Engineer: The target is a heme biosynthesis enzyme from Planctomycetaceae, or possibly one domain of it: MSRLEKLKQMLQETPQDSFLRYALALELVKAGETTSGLEALDSLIADDPDYVAAYFQKAQVLAEDEQTVLAREACQAGIVAAKRVGDAHAAGEMTAFLETLED

The starting minibinder is: SVKGLEKPKSIDELVSPDLTLDDIREITRYLAERGDIAKVMEFFVVVLLLAQDNPELAKRLKIVMEEFVEKYPEHRDNLKSIIKHLN

Computed backbone of the complex, before any changes:
């Protein structure tokens, strides 16, 4: 059974679990389904705006897909979310990443 | 032990079915101390997927995840349901 199939089975039991939704988004991107992975990250952020890792992952995926403007926007939103939950390490990491995106 | 960790291209390079409890602890600590919570979550995902067919690995992962949320309570809600699924 593939990783995607395993995750989909687990999500049948807890469809709104933020960690499993995050995991599914990562596996979609790894499988080459980048658009579906980004949609999953967007849906997760909409339902759980404090899920800081989703913003950073979205920014990284967008940057790798050469969508630099959107990557910067996702990264900036992630910095705001990280500060909102008091995660100074995540805010610093995303700030450093944002600086790599400025040409 | 996973001493001398460099910047891996993916978390998959850090994971094998042979990970001990201390291996999982060391990797988690290394990533968390660097402030790389996205990598911690990705690491937990990859180990979780290996653990589906490996009950001993699942037990080890559950222990480390419980330790992680105790130390970082701001992430408890993110991991609560997965810890429950590892029973």
């Amino acid at each position: 059974m593939s990783r995607l199939e395993k995750l989909k089975q687990m999500l049948q039991e807890t469809p709104q679990d933020s960690f499993l939704r995050y995991a599914l988004a990562l596996e979609l991107v790894k499988a080459g389904e980048t658009t579906s992975g980004l949609e999953a990250l967007d849906s997760l952020i909409a339902d759980d705006p404090d899920y800081v890792a989703a913003y950073f992952q979205k920014a990284q995926v967008l940057a790798e897909d050469e969508q630099t403007v959107l990557a910067r926007e996702a990264c900036q939103a992630g910095i705001v979310a990280a500060k909102r939950v008091g995660d100074a390490h995540a805010a610093g990491e995303m700030t450093a990443f944002l600086e790599t995106l400025e040409d | 032990s996973v001493k001398g960790l460099e910047k891996p291209k993916s978390i998959d390079e850090l994971v094998s079915p042979d990970l001990t409890l201390d291996d999982i602890r060391e990797i988690t600590r290394y990533l968390a101390e660097r402030g790389d919570i996205a990598k911690v979550m990705e690491f937990f995902v990859v180990v979780l997927l290996l653990a589906q067919d490996n009950p001993e690995l699942a037990k080890r992962l559950k222990i480390v995840m419980e330790e992680f949320v105790e130390k970082y309570p701001e992430h408890r809600d993110n991991l609560k349901s997965i810890i429950k699924h590892l029973n």

Analyst: All structures and binding effects here are model predictions, so experiments might show something different.

Engineer: Is binding worse or better with Leu49→Glu in the binder?

Analyst: Predicted to be worse, so the starting design remains the parent. Leu49, in helix 2, rests against target Arg3 and Leu7. With glutamate no reliable pose emerges, suggesting that nonpolar contact matters more here than a charge opposite to the arginine's.

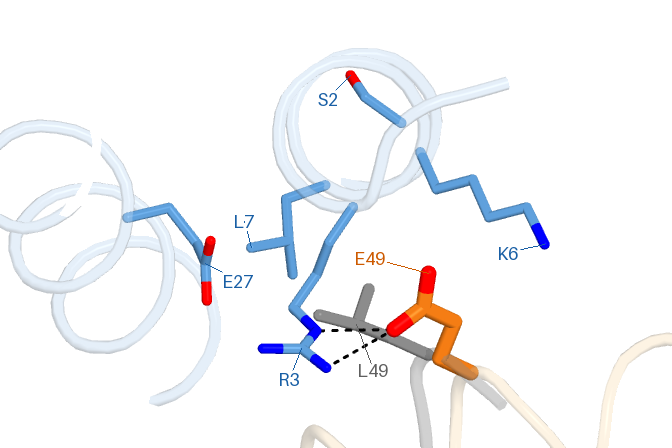
Leu49→Glu near target Arg3 and Leu7, with the old side chain gray, the new one orange and target residues blue. Only one of the repeated predictions is pictured each time, with dashes for its possible hydrogen bonds; the text goes by what most predictions agree on, which may be fewer bonds.

Engineer: Should Gly35→Thr be avoided?

Analyst: No, it greatly boosts predicted binding and becomes the parent. This loop residue only grazes the target, at His89 before and Glu93 after, so the benefit looks indirect. Binder Asp36 trades a like-charge encounter with target Glu93 for packing against it and Phe56, while binder Asp12 gains a salt bridge to target Lys30.

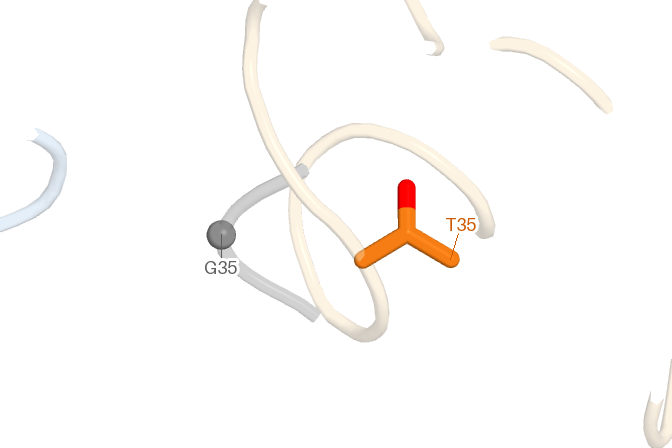
Gly35→Thr, with the old binder laid onto the new pose and no target residue close enough to draw.

Engineer: Suppose someone swaps in Ser81→Arg. Is that an upgrade?

Analyst: No, a large predicted downgrade. Ser81, in helix 4, hydrogen-bonds to target Asp17, whereas arginine merely brushes Asp17 and Ser18. It may be too long to use its complementary charge.

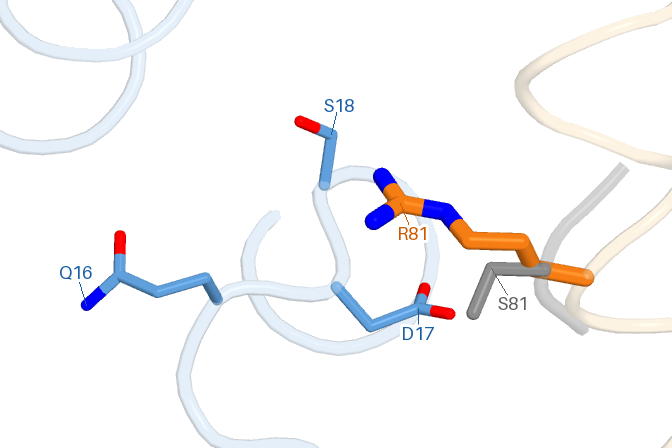
Ser81→Arg beside target Asp17 and Ser18.

Engineer: Rate Thr35→Arg with Ile82→Glu as positive, negative or null for affinity.

Analyst: Strongly negative, by prediction, with no dependable pose. In the parent, Thr35 hardly reaches the target, while Ile82 in helix 4 covers target Phe19 and Leu20. A charge on that oily patch is a plausible cause, but this round cannot separate the substitutions.

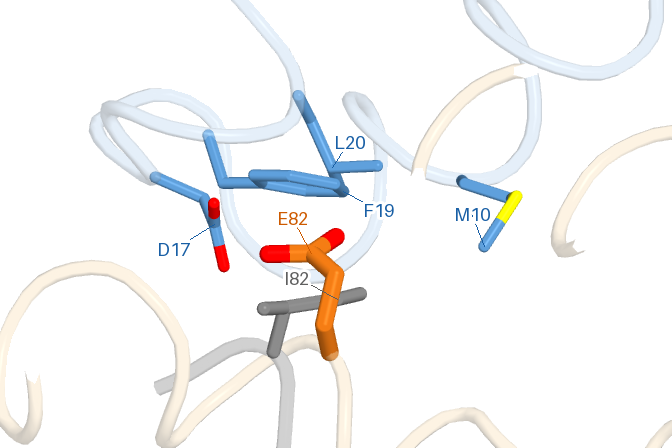
Ile82→Glu among target Asp17, Phe19 and Leu20.

Engineer: Does the Met41→Tyr, His75→Tyr variant show enhanced affinity over the parent?

Analyst: No, computed affinity is diminished. In helix 2, Tyr41 keeps methionine's contacts with target Phe19, Tyr22 and Ala53 and adds Tyr51. In helix 4, Tyr75 keeps the hydrogen bond to target Asp87 and adds packing there. However, binder Asp36, Ile37 and Ala38 lose contacts, so the added bulk may displace that stretch.

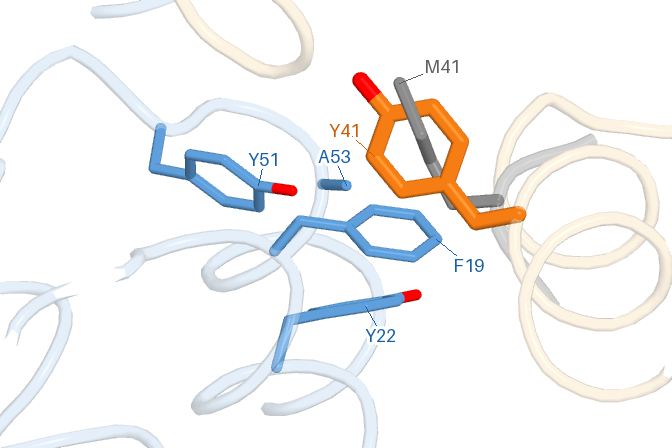
Met41→Tyr among target Phe19, Tyr22, Tyr51 and Ala53.

Engineer: Is binding worse or better with Thr35→Lys, Glu74→Gln and Asn78→Asp?

Analyst: Far worse in the prediction, which cannot place the binder reliably. In the parent, Thr35 skims target Glu93, while Glu74 and Asn78 in helix 4 meet target Asp87 and Tyr51, respectively. Gln74 should ease a repulsion and Asp78 might introduce one, but their individual effects are unresolved.

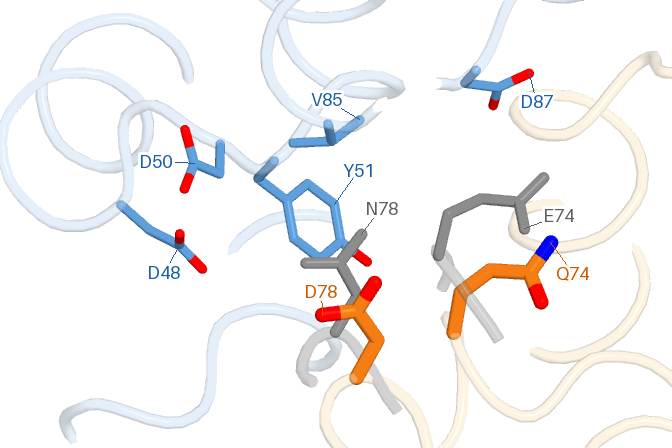
Asn78→Asp and Glu74→Gln near target Asp50, Tyr51 and Asp87.

Engineer: Should Val45→Met with Leu48→Val be avoided?

Analyst: Yes, modelled binding drops. Both sit in helix 2. Met45 touches target Phe19 and Ala23 as valine does, but Val48 gives up leucine's hold on target Met10 and Phe19, perhaps because it is shorter. Binder Asp12 also loses its salt bridge, and either substitution could contribute.

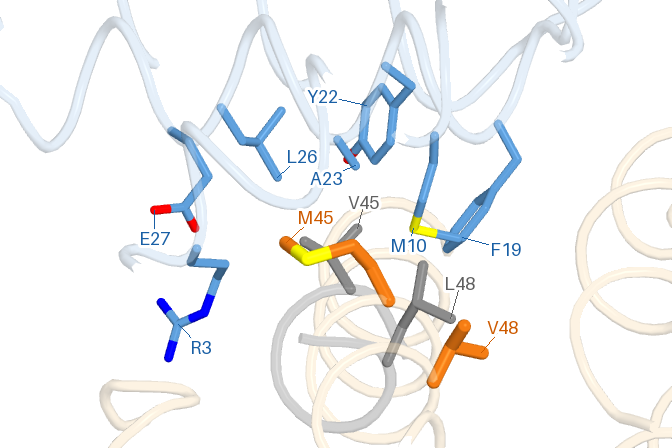
Val45→Met and Leu48→Val facing target Met10, Phe19 and Ala23.

Engineer: Would swapping in Asp36→Tyr, Glu42→Phe and Asp53→Gln be an upgrade?

Analyst: No, a steep predicted downgrade, without a trustworthy pose. The parent's Asp36 lies against target Phe56 and Glu93, and its Asp53 grazes target Lys6. Its Glu42, in helix 2, touches target Leu26 and pairs with Lys30. Losing that salt bridge may be part of the cost.

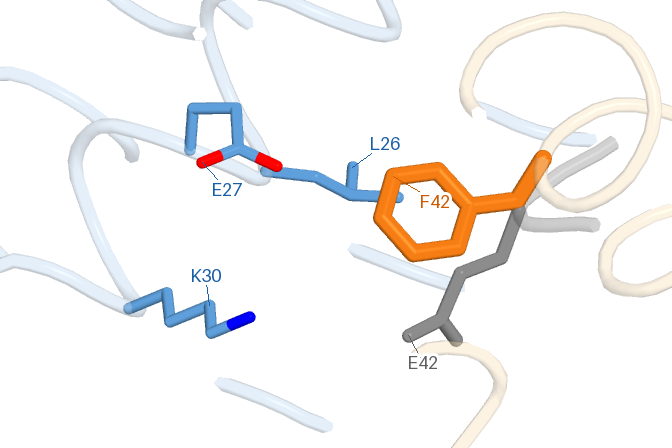
Glu42→Phe beside target Leu26, Glu27 and Lys30.

Engineer: Is Thr35→Asn positive, negative or null for affinity?

Analyst: Negative, as computed. Unlike threonine, asparagine packs against target His89 and hydrogen-bonds to it. But binder Asp36 and Ile37 lose packing, and Asp36 again meets the like charge of target Glu93. How this loop seats its neighbours seems to outweigh a direct bond.

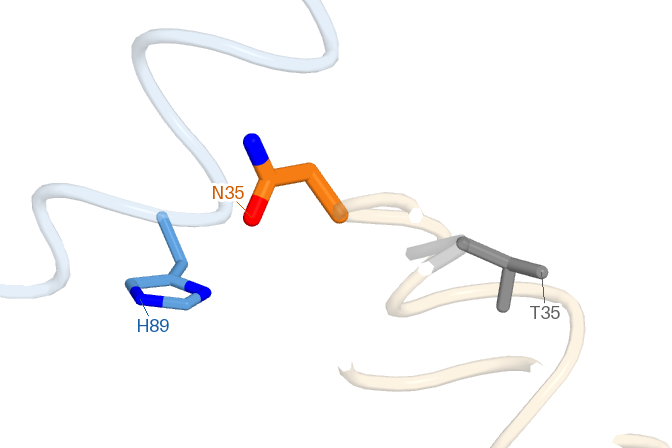
Thr35→Asn next to target His89.

Engineer: Do Thr35→Lys, Met41→Ile and His85→Val enhance affinity over the parent?

Analyst: No, predicted affinity is sharply diminished, and the pose is uncertain. The parent's Met41 nestles against target Phe19, Tyr22 and Ala53, while its Thr35 and His85, the latter in helix 4, make only glancing contact. Branched isoleucine may fit poorly, though any of the three could be responsible.

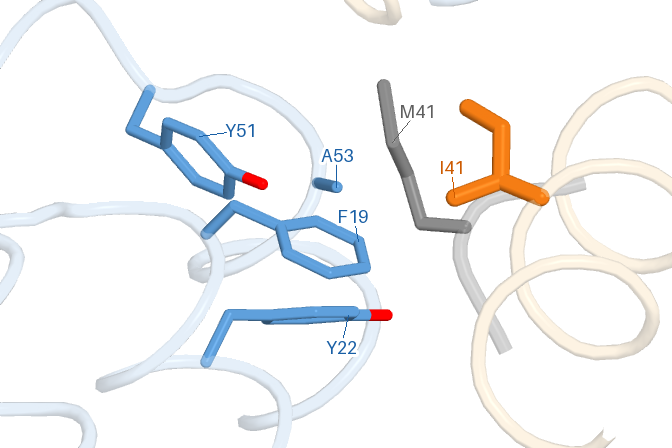
Met41→Ile facing target Phe19, Tyr22 and Ala53.

Engineer: Is binding worse or better with Ile82→Pro?

Analyst: Neither; predicted binding is about unchanged, and the parent stays. Proline retains target Phe19 but loses Leu20 and a backbone hydrogen bond to Asp17. It usually strains a helix, but new contacts from binder residues 36 to 38 to target Gln60, Glu93 and Gln57 may compensate.

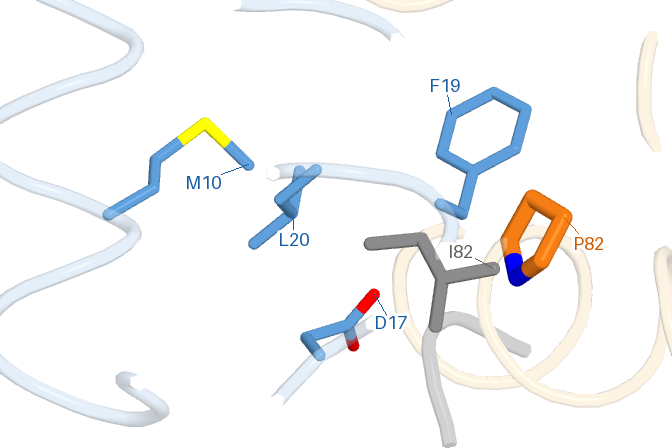
Ile82→Pro near target Asp17, Phe19 and Leu20.

Engineer: Should Met41→Phe with Ser81→Asn be avoided?

Analyst: No, the pair boosts computed binding and is carried forward. Phe41 adds target Tyr51 to methionine's contacts, and the backbone of binder Ile37 gains a hydrogen bond to target Glu93. Asn81 loses serine's bond to target Asp17. A ring plausibly suits the aromatic cluster, but neither substitution is tested alone.

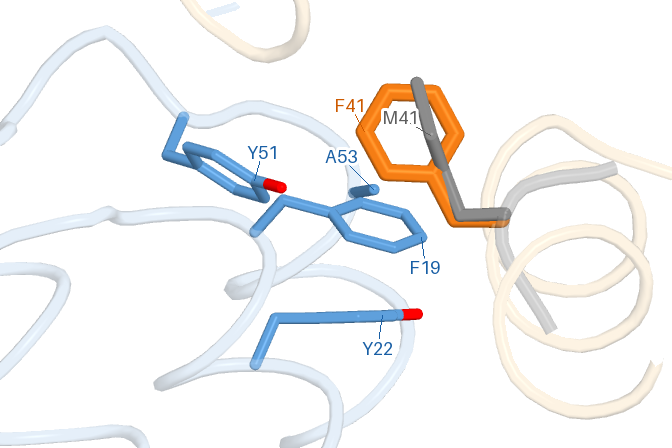
Met41→Phe among target Phe19, Tyr22, Tyr51 and Ala53.

Engineer: Suppose Ile82→Ala goes in. Is that an upgrade?

Analyst: Yes, a predicted upgrade, and the new parent. Alanine keeps target Phe19 and releases Leu20. Binder Asn78 gains hydrogen bonds to target Asp50 and Tyr51, and binder Asn81 settles against target Asp17, although binder Leu48 loses target Met10. A small, helix-friendly side chain may let helix 4 sit closer.

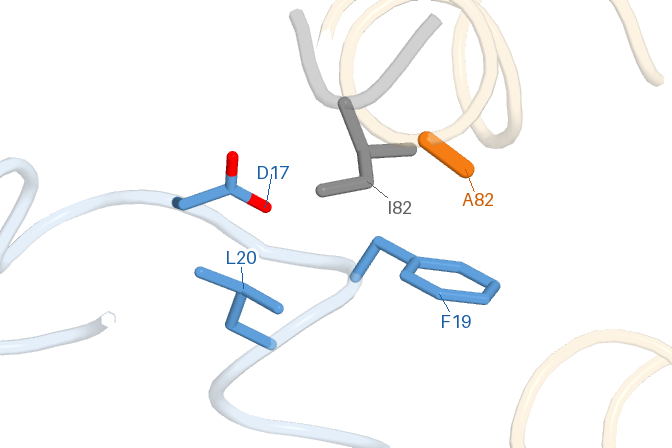
Ile82→Ala beside target Asp17, Phe19 and Leu20.

Engineer: Rate Phe41→Met with Glu42→Val for affinity.

Analyst: Strongly negative, as modelled. Met41 keeps target Tyr22 but loses Tyr51 and Ala53. Val42 still touches target Leu26 but cannot form glutamate's salt bridge with Lys30. Hydrogen bonds to target Gln60 also disappear, so the cost may be shared.

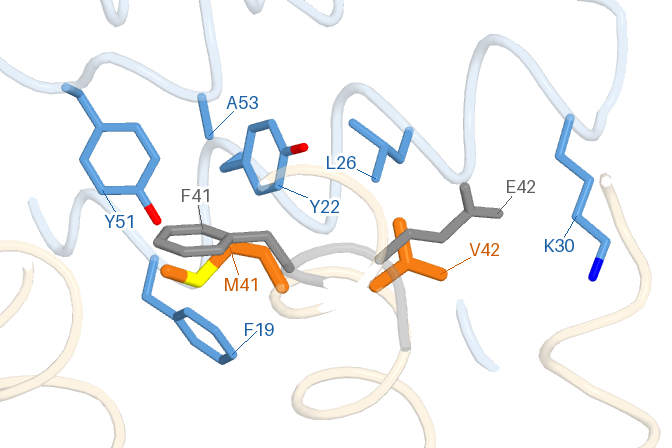
Phe41→Met and Glu42→Val near target Tyr22, Leu26, Lys30 and Tyr51.

Engineer: Does the Leu48→Phe variant show enhanced affinity over the parent?

Analyst: Yes, predicted affinity is enhanced, and the substitution is kept. Leucine reaches only target Phe19, whereas phenylalanine spans Met10, Phe19 and Leu20, probably covering that hydrophobic patch more fully. Binder Val45 also picks up target Leu26.

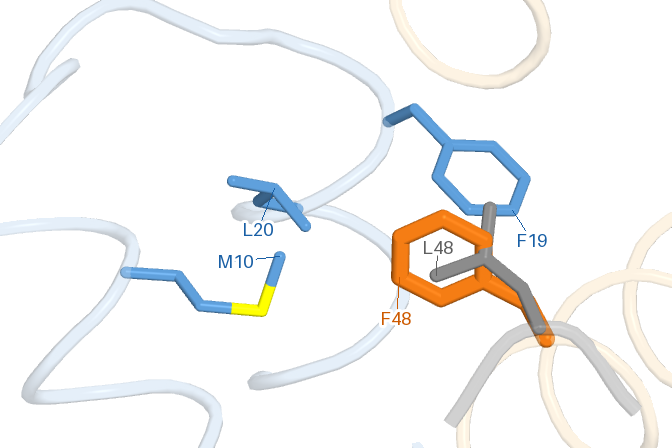
Leu48→Phe facing target Met10, Phe19 and Leu20.

Engineer: Is binding worse or better with Asp36→Met, Phe41→Met and Gln52→Leu?

Analyst: Better, by prediction, and all three enter the parent. The pose shifts. Position 36 moves from target Phe56, Gln60 and Glu93 to His89, and position 41 nearly leaves the interface. In helix 2, position 52 exchanges target Met10 for packing against Arg3 and Leu7 and a backbone hydrogen bond to Lys6. Binder Lys39 gains a salt bridge to target Glu93, while binder Asp12 loses its salt bridges. No single substitution can take the credit.

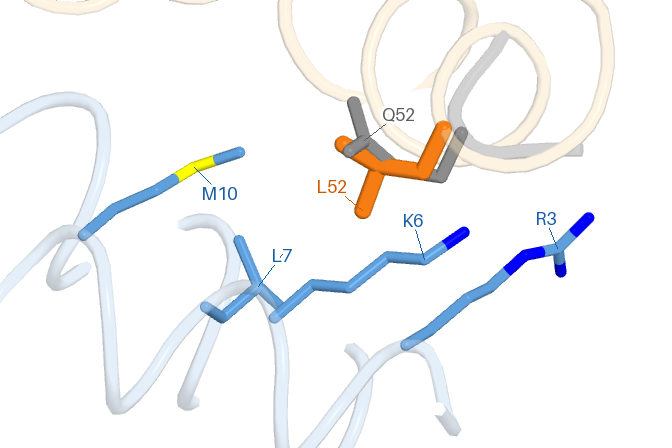
Gln52→Leu near target Arg3, Lys6, Leu7 and Met10, with the old binder laid onto the new pose.

Engineer: Should His85→Ile be avoided?

Analyst: Yes, expected binding drops steeply. Isoleucine keeps histidine's contact with target Met10 and adds Leu20, and binder Leu49 gains target Leu7. The contacts do not explain the loss.

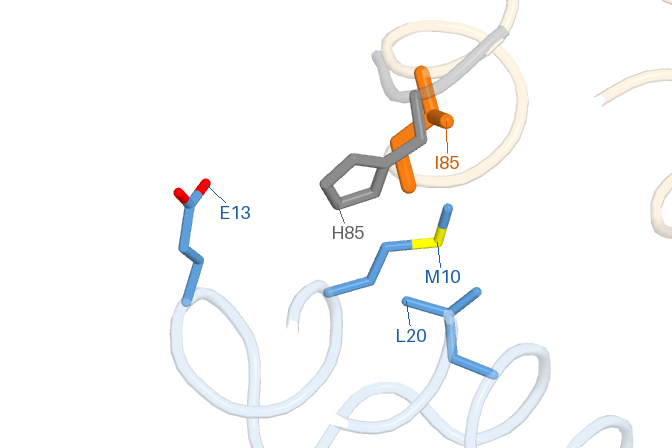
His85→Ile beside target Met10, Glu13 and Leu20.

Engineer: Suppose someone swaps in Leu52→Glu and Asp53→His. Is that an upgrade?

Analyst: No, a large computed downgrade. Glu52 forms a salt bridge with target Arg3 but gives up leucine's contact with Leu7. His53 has no stable partner, whereas Asp53 pairs with both target Arg3 and Lys6. Moving the acid along helix 2 apparently cannot replace what the original pair provides.

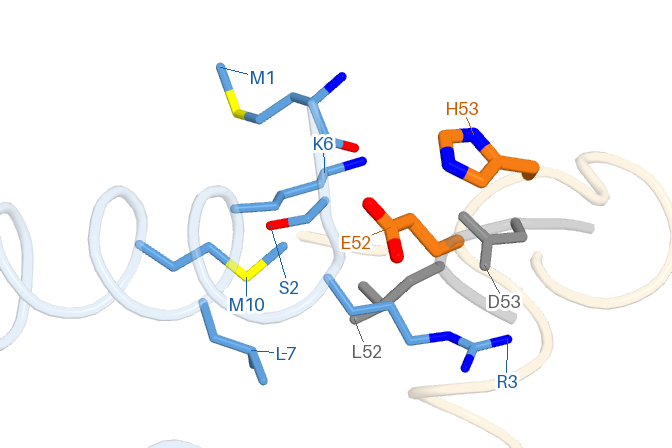
Leu52→Glu and Asp53→His near target Arg3, Lys6 and Leu7.

Engineer: Which design comes out best overall?

Analyst: The one carrying Gly35→Thr, Asp36→Met, Leu48→Phe, Gln52→Leu, Ser81→Asn and Ile82→Ala, with methionine back at 41. It is predicted to bind far better than the start, through a confidently modelled interface.

Its sequence is: SVKGLEKPKSIDELVSPDLTLDDIREITRYLAERTMIAKVMEFFVVVFLLALDNPELAKRLKIVMEEFVEKYPEHRDNLKNAIKHLN

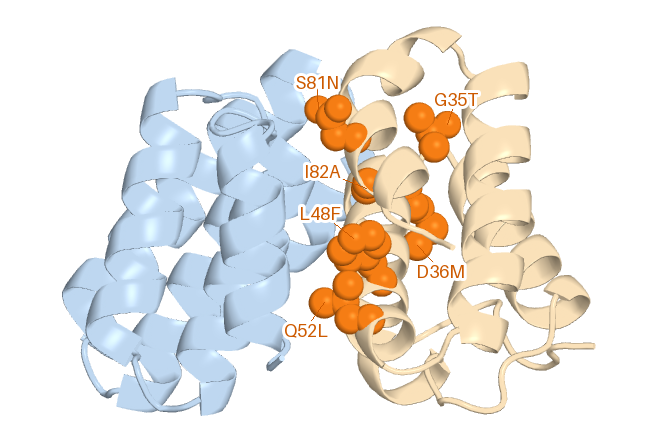
The whole final complex, with the target pale blue, the binder pale orange and side chains that differ from the start as orange spheres.

Engineer: What does this target want from a binder?

Analyst: The predictions favor nonpolar cover for target Phe19, supplied by binder Phe44, Val45, Phe48, Met65, Leu79 and Ala82, with a large ring at 48 and a small side chain at 82. Around target Arg3, Lys6 and Leu7, they favor leucines at binder positions 49 and 52 beside an acid at 53. Polar links complete the interface, from binder Lys39 to target Glu93 and from binder Asn81 to target Asp17. Threonine does best of the residues tried at binder position 35, apparently through its neighbours.

In the binder, the predictions disfavor glutamate at 49, arginine at 81 and isoleucine at 85. Glutamate at 82, valine at 48 and removal of the acid at 42 or 53 are also suspect, though seen only alongside other substitutions. Extra local contacts can accompany weaker predicted binding, so each substitution is best judged across the whole interface.